# Design review: a minibinder for a hibiscus methionine S-methyltransferase

The binder covered a surface of methionine S-methyltransferase from Hibiscus syriacus made up of an N-terminal helix and the neighbouring strands and loops. The target sequence may represent just one domain of the protein.

Target: MDPESVCFMAREIIILRRLDHPNVMKLEGLITSGASGSLCLIFEYMARDLAELIAAPTIKFTEAQIKCYMQQLLRGLNHCHSHGVLHRDIKGSNLLIDCNGNLKIGKFGLATFFHPNQTKDLSWKKEKDFGFCLV

Starting binder, 82 residues: GPVYYVGGKEYRSKEELAAAMSAQAAKEQMKMIIDHVKEQDKETREALKVVANFYFSVMKENGMSDKEIEKLKKEFEKKKNQ

The predicted pose of the binder on its target:
Amino acid sequence: MDPESVCFMAREIIILRRLDHPNVMKLEGLITSGASGSLCLIFEYMARDLAELIAAPTIKFTEAQIKCYMQQLLRGLNHCHSHGVLHRDIKGSNLLIDCNGNLKIGKFGLATFFHPNQTKDLSWKKEKDFGFCLV
Amino acid sequence: GPVYYVGGKEYRSKEELAAAMSAQAAKEQMKMIIDHVKEQDKETREALKVVANFYFSVMKENGMSDKEIEKLKKEFEKKKNQ
């Protein structure tokens, strides 16, 4: 694992440790992988991501279910923003669904500690576009 | 249960395999971290301490001597504070 990658992951770890919310993925632990000793982050098990569910031909969402998922996403994202964290990569493959139907924001690899004045950030616009795609 | 083979050694789980392989490589990763920590800003240096402590735990669990681990810990702390 190269020095920049380790530093990047170290910052991701401290970002995730600042966050504690039902709609944000919880970092459970660390392991090394392969002969390289590369760092791997271990998260709670999540059955699927939202992109998979939307693409599945046998799965249909009611308007109420879509609204529920959007509310969960916004709660999780509000938690991140209130703790000075901007995710910056909100999309269906980064929104994980557990076996109880809880939505959790994952994959903080592009996240940063950030200024609250960035409420006009493209992440908010991408969220709205993602929500319309769910319908 | 499933059995995994790496380098002629037999392991009973992916977790056992990952731990054994990590022990071998963890020292090299720590030396790389030590070599680069002084170049990082204060926030990143503190973040790297979390990673370093994890690698030290991997080394210990897989039989590396306390003397060797302490040497690496001292080097890391020295560089981190530069």

All structures and outcomes here were predicted by a model, and none came from an experiment. Each candidate carried edits to the binder and was compared with the incumbent, the best design up to that point.

## The target's helix and adjoining strands

Ala20→Pro + Ala47→Gly improved predicted affinity over the starting design. Pro20 grazed target Thr32, while Gly47 only brushed target Ala10 and Ile14, against which alanine had packed. The pose shifted, and binder Tyr4, Tyr5 and Val6 met target Ile42, Phe43 and Cys40, respectively. Losing a methyl or stiffening the loop may have allowed this. The candidate became the incumbent.

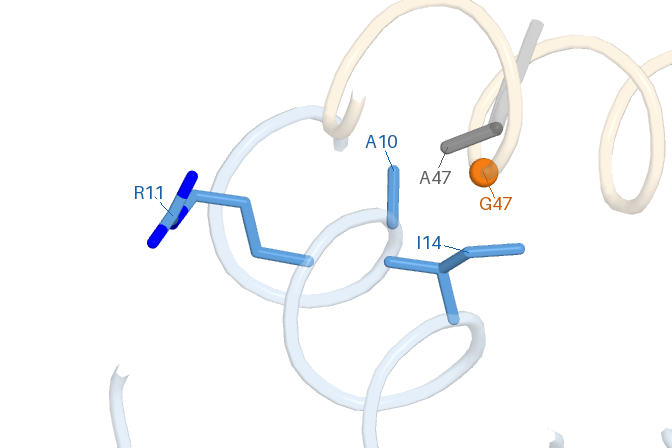
Ala47→Gly beside target Ala10, Arg11 and Ile14, with the old side chain gray, the new one orange and target residues blue. In every panel, a dashed line is a polar contact in that particular model; the text follows the consensus of the predictions, so the two can differ.

Leu17→Ile + Phe54→His made no real difference to predicted binding. Ile17 traded target Ser33 for Ile31 and Ile42. His54 kept target Leu30 and Leu39 but lost phenylalanine's contacts with Ile31 and Thr32. The edits may have offset each other, and neither was kept.

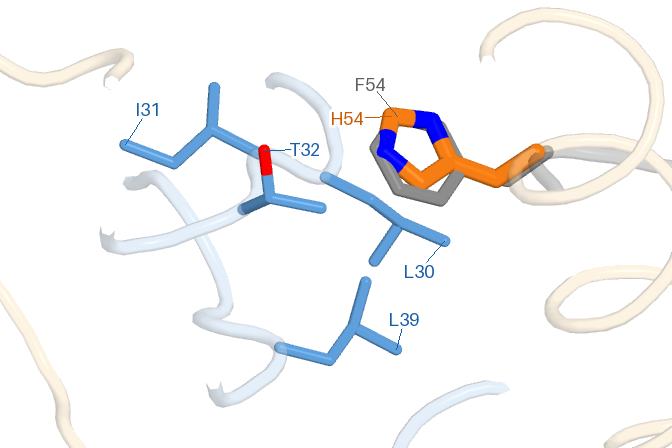
Phe54→His with target Leu30, Ile31, Thr32 and Leu39.

The Ala19→Leu + Gly47→Ala variant was a weaker predicted binder than the incumbent. Leu19 retained the hydrogen bond to target Thr32 but lost Gly34. Ala47 packed against target Ala10, Arg11 and Ile14, and the salt bridge to Arg11 passed from binder Asp41 to Glu43. The restored methyl may have disturbed how the helices met, though leucine could also have been responsible.

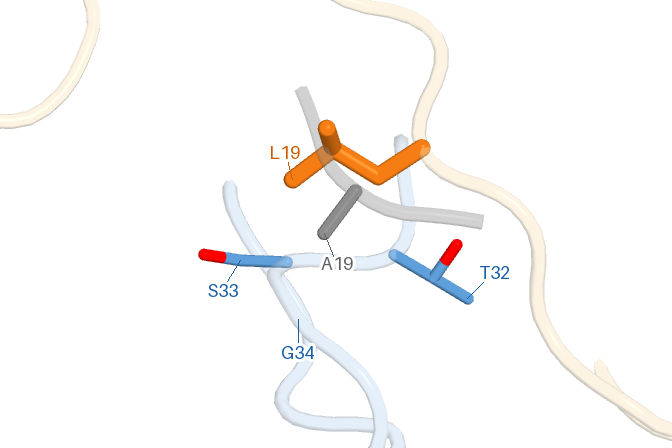
Ala19→Leu beside target Thr32, Ser33 and Gly34.

With Met32→Tyr + Asp41→His, computed binding declined. Tyr32 still touched target Pro3 but lost Val6, which the flexible methionine had reached. His41, lacking a negative charge, gave up the salt bridge to target Arg11. Either loss could explain the result.

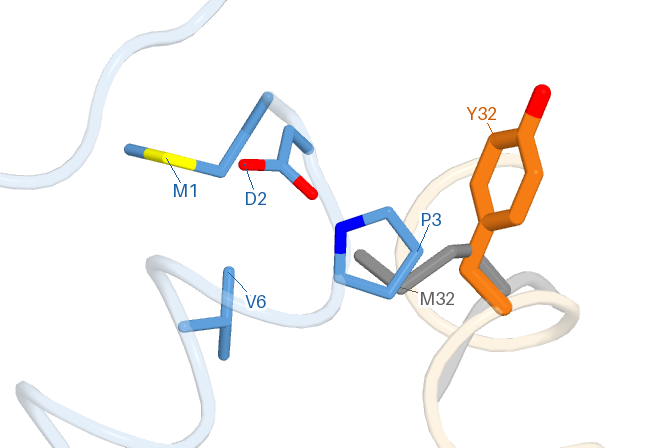
Met32→Tyr near target Met1, Asp2, Pro3 and Val6.

Gly1→Met + Glu16→Asn left predicted affinity as it was. Binder Met1 formed a backbone hydrogen bond with target Tyr45, which glycine had only grazed, while position 16 had no steady partner before or after. The new bond brought no evident benefit, and the incumbent stayed.

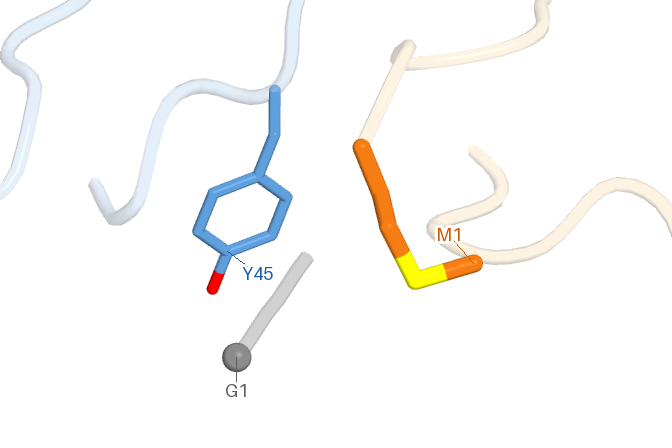
Gly1→Met near target Tyr45, with the old binder laid onto the new pose.

By prediction, Thr44→Asn + Leu48→Val made binding no different. Threonine had packed against target Cys7 and Arg11, whereas Asn44 hydrogen-bonded to the backbone there and touched Ala10. The shorter Val48 exchanged target Cys7 and Ala10 for Val6. This stretch apparently accepted another mix of polar and nonpolar contacts, but the edits were not retained.

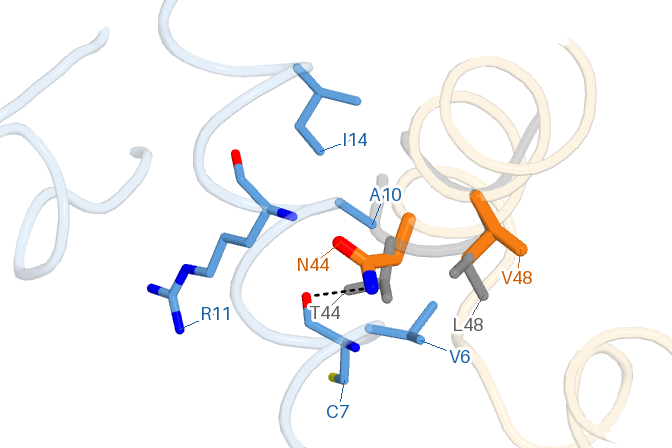
Thr44→Asn + Leu48→Val against target Val6, Cys7, Ala10, Arg11 and Ile14.

The Val6→Ile + Glu46→Ala variant matched the incumbent in modelled binding and did not replace it. Binder Ile6 rested on target Cys40 as valine had, and Ala46 still met target Ile14. That contact probably needed only the base of the side chain, not glutamate's charge.

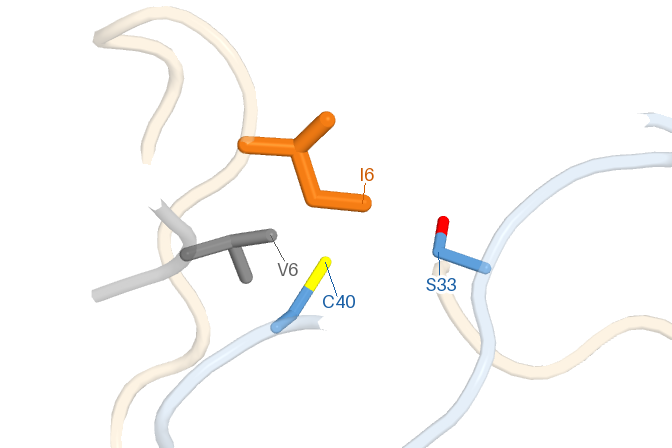
Val6→Ile near target Ser33 and Cys40, with the old binder laid onto the new pose.

After Gly47→Ser + Val50→Tyr, predicted binding fell sharply. Ser47 pressed on target Ala10 and Ile14, which glycine had barely met. Tyr50 kept target Arg17 but lost valine's packing on Ile13. Both edits added bulk facing the target helix, so crowding was plausible. As with alanine, though, the side chain at 47 was not tested alone.

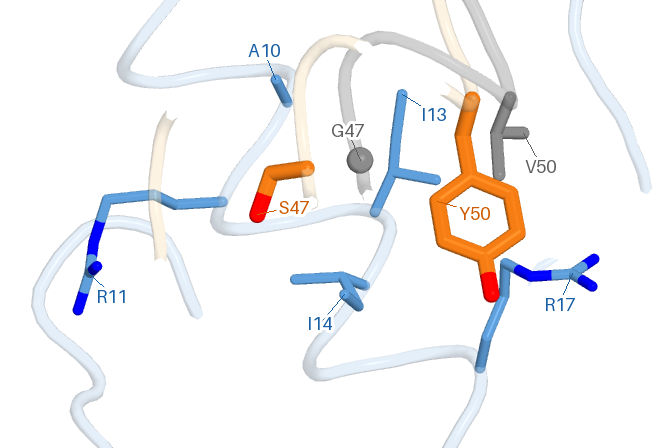
Gly47→Ser + Val50→Tyr facing target Ala10, Arg11, Ile13, Ile14 and Arg17.

## The region around target Tyr45 and the helix face

Gly1→Trp + Glu10→Asp did not alter predicted affinity, and the incumbent stood. Despite its size, Trp1 only skimmed target Tyr45, as glycine had, and neither acid at position 10 found a steady partner. The binder's tip seemed to have no pocket to fill.

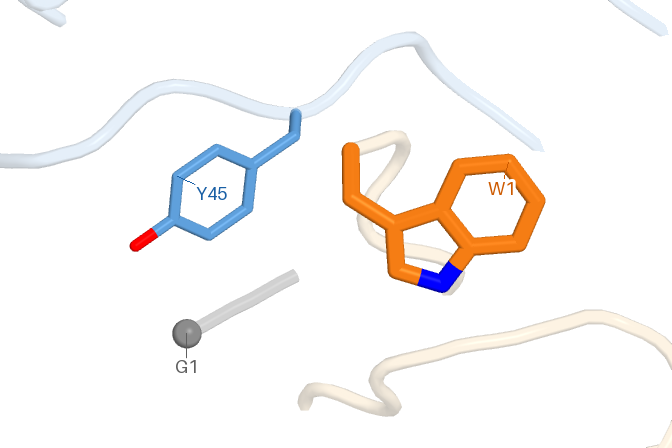
Gly1→Trp near target Tyr45, with the old binder laid onto the new pose.

On prediction, Tyr4→Arg + Val51→Ile made binding stronger. Tyrosine had packed on target Ile42, whereas Arg4 touched Leu96 and formed a backbone hydrogen bond with Phe43. Valine had contacted target Leu39, and Ile51 extended this to Val6, Met9, Ala10 and Ile13. One extra carbon plausibly filled a hydrophobic hollow between helix and strand, although the edits were not separated. This candidate became the incumbent.

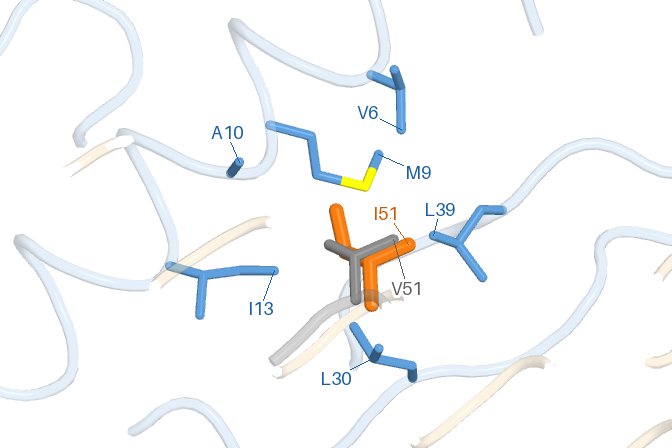
Val51→Ile among target Val6, Met9, Ala10, Ile13, Leu30 and Leu39.

The Val3→Ile + Glu10→Phe variant was computed to be an equivalent binder and was set aside. Ile3 packed on target Ile42 just as valine had. Phe10 lost glutamate's faint contact with target Tyr45 and Met46, so the added hydrophobic ring found no steady use.

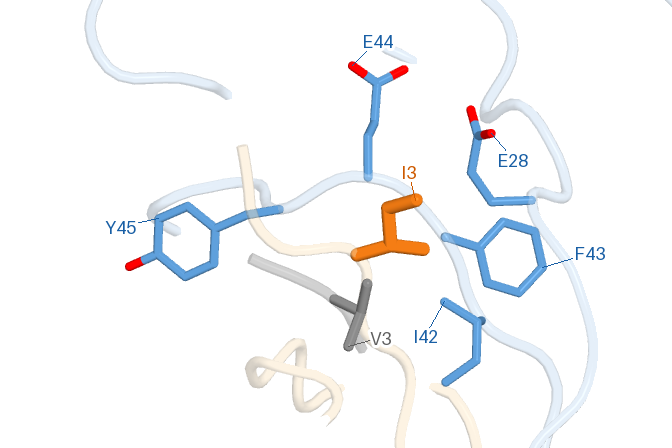
Val3→Ile near target Glu28, Ile42, Phe43, Glu44 and Tyr45.

Arg12→Tyr + Asp41→Met brought a steep decline in predicted binding. The complex could not be placed with confidence, so no new contacts could be read. Arg12 had had no steady target partner, while Asp41 had paired with target Arg11. Removing that acid was a suspect, as with His41, but an effect of Tyr12 on the binder's fold was also possible.

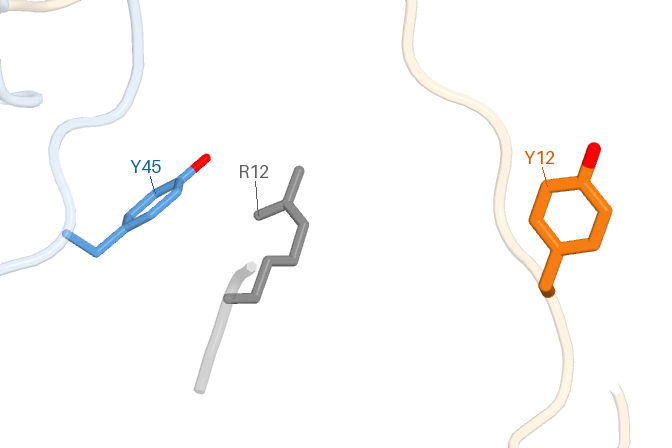
Arg12→Tyr near target Tyr45, with the variant laid onto the earlier design's pose.

Tyr5→Asn + Glu43→Gln left expected affinity level, and neither edit was adopted. Asn5 lost tyrosine's contact with target Cys40, while Gln43 packed on target Phe113 as glutamate had. Neither the ring at 5 nor the charge at 43 appeared essential.

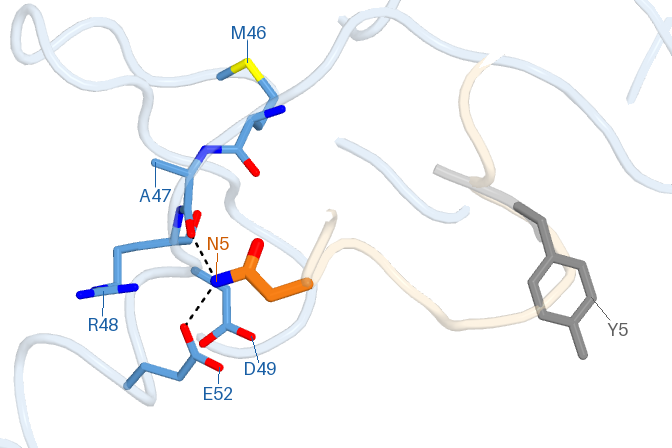
Tyr5→Asn with target Met46, Ala47, Arg48, Asp49 and Glu52, the old binder laid onto the new pose.

## The strand around target Thr32 and its surroundings

Ile51→Tyr + Phe54→Met was predicted to make binding much weaker. Tyr51 touched the same target residues as isoleucine, and Met54 kept target Leu30, Ile31 and Leu39 but lost Thr32. Binder Ala19 also lost its hydrogen bonds to Thr32, bonding to target Gly34 instead. Tyrosine may have overfilled the hollow, or methionine may have supported the strand less well than a flat ring.

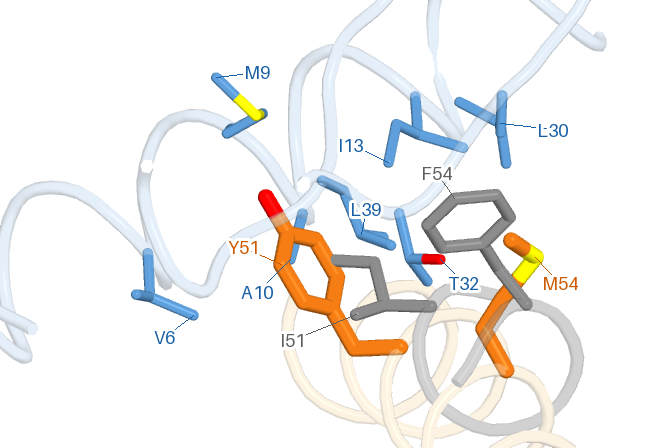
Ile51→Tyr + Phe54→Met among target Val6, Met9, Ala10, Ile13, Leu30, Thr32 and Leu39.

The Glu10→Gln + Leu17→Glu variant equalled the incumbent in predicted binding and was dropped. The pose shifted, and Gln10 met target Lys107 instead of brushing Tyr45 and Met46. Glu17 lost leucine's packing on target Ile31 and its backbone bond with Gly34. The contacts did not explain why these losses cost so little.

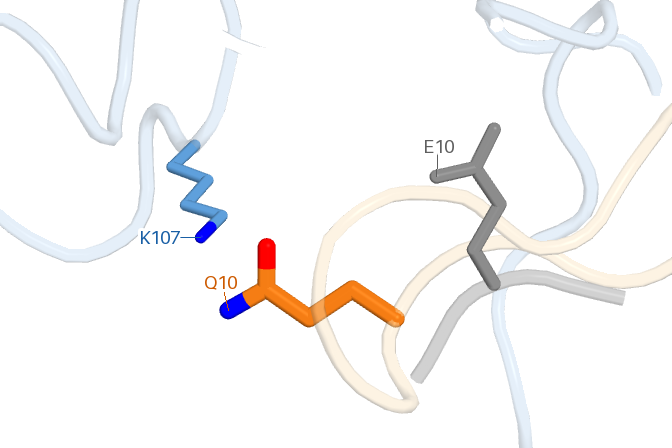
Glu10→Gln near target Lys107, with the old binder laid onto the new pose.

With Arg4→Gln + Leu17→Phe, modelled binding showed no change, so the incumbent remained. Gln4 only grazed target Ile42, Phe43 and Tyr45, without arginine's backbone bond. Phe17 kept target Ile31 and spread onto Ser33 and Cys40. Unless phenylalanine was compensating, arginine mattered little, hinting that Ile51 had supplied the earlier gain.

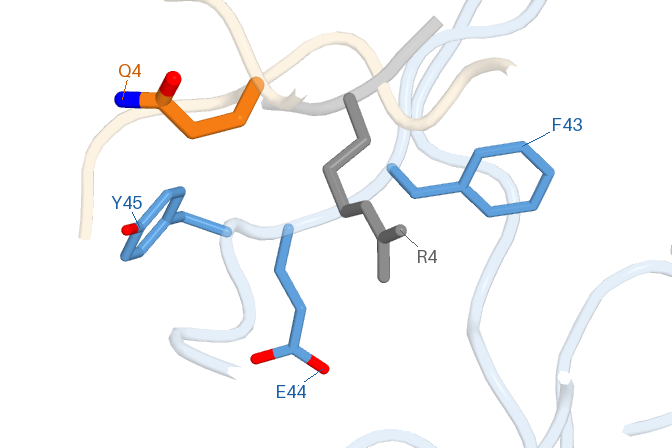
Arg4→Gln near target Phe43, Glu44 and Tyr45, with the old binder laid onto the new pose.

Tyr5→Ala + Ala19→Ile raised predicted affinity. Ala5 only brushed target Cys40, Leu41 and Ile42, where tyrosine had packed on Cys40. Ile19 preserved the hydrogen bonds to target Thr32 and packed on Ser33 as well as Gly34, and binder Tyr55 bonded to the backbone of target Gly37. Isoleucine branches closer to the backbone than leucine and favors extended conformations, which may have suited this strand, though Ala5 could share the credit. The candidate became the incumbent.

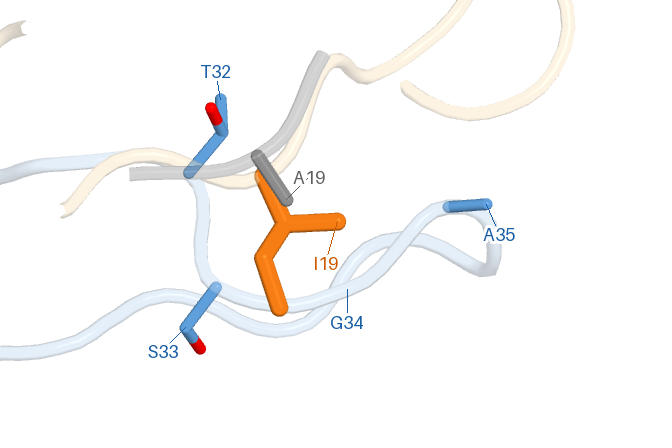
Ala19→Ile beside target Thr32, Ser33, Gly34 and Ala35.

Ala5→Ser + Phe54→Asn, by prediction, made binding weaker and was not kept. Ser5, like alanine, scarcely touched the target. Asn54 retained target Leu30 but lost Ile31, Thr32 and Leu39, and binder Ile19 lost its hydrogen bonds to Thr32. A small polar amide probably covered this largely hydrophobic patch poorly, whereas histidine had at least offered a ring.

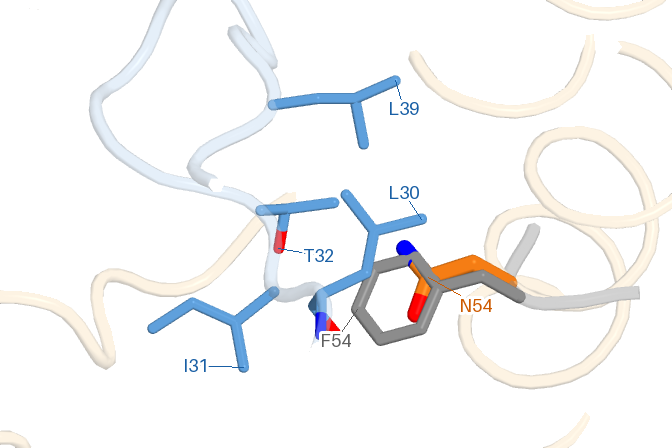
Phe54→Asn with target Leu30, Ile31, Thr32 and Leu39.

## The interface as a whole

The best design carried Tyr4→Arg + Tyr5→Ala + Ala19→Ile + Ala20→Pro + Ala47→Gly + Val51→Ile. It was predicted to bind far better than the starting design, with a confidently modelled interface.

Final binder: GPVRAVGGKEYRSKEELAIPMSAQAAKEQMKMIIDHVKEQDKETREGLKVIANFYFSVMKENGMSDKEIEKLKKEFEKKKNQ

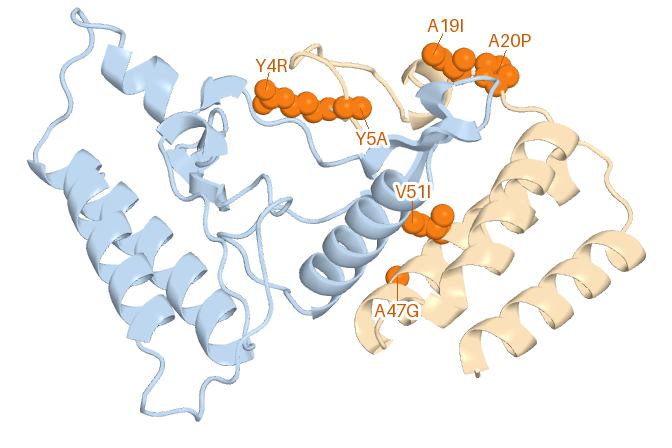
The final complex, with the target pale blue, the binder pale orange and side chains that differ from the start as orange spheres.

Although edits always came in pairs, the predictions favored a closely fitted hydrophobic centre. That meant a medium branched side chain at binder position 51, as with isoleucine against target Val6, Met9, Ala10 and Ile13, and a ring at 54, as with phenylalanine over target Leu30, Ile31, Thr32 and Leu39. Along the target helix, they favored glycine at 47, compact valine at 50 and methionine at 32. An acid at 41 also seemed worth keeping, although its salt bridge to target Arg11 was not among the final contacts. At the strand, they favored isoleucine at 19, hydrogen-bonded to target Thr32 and followed by Pro20.

Binder positions 1, 10 and 17 tolerated varied chemistry, and position 5 needed no large side chain. The changes to avoid, on these predictions, were added bulk at 47, tyrosine at 32, 50 or 51, loss of the ring at 54, and loss of the acid at 41.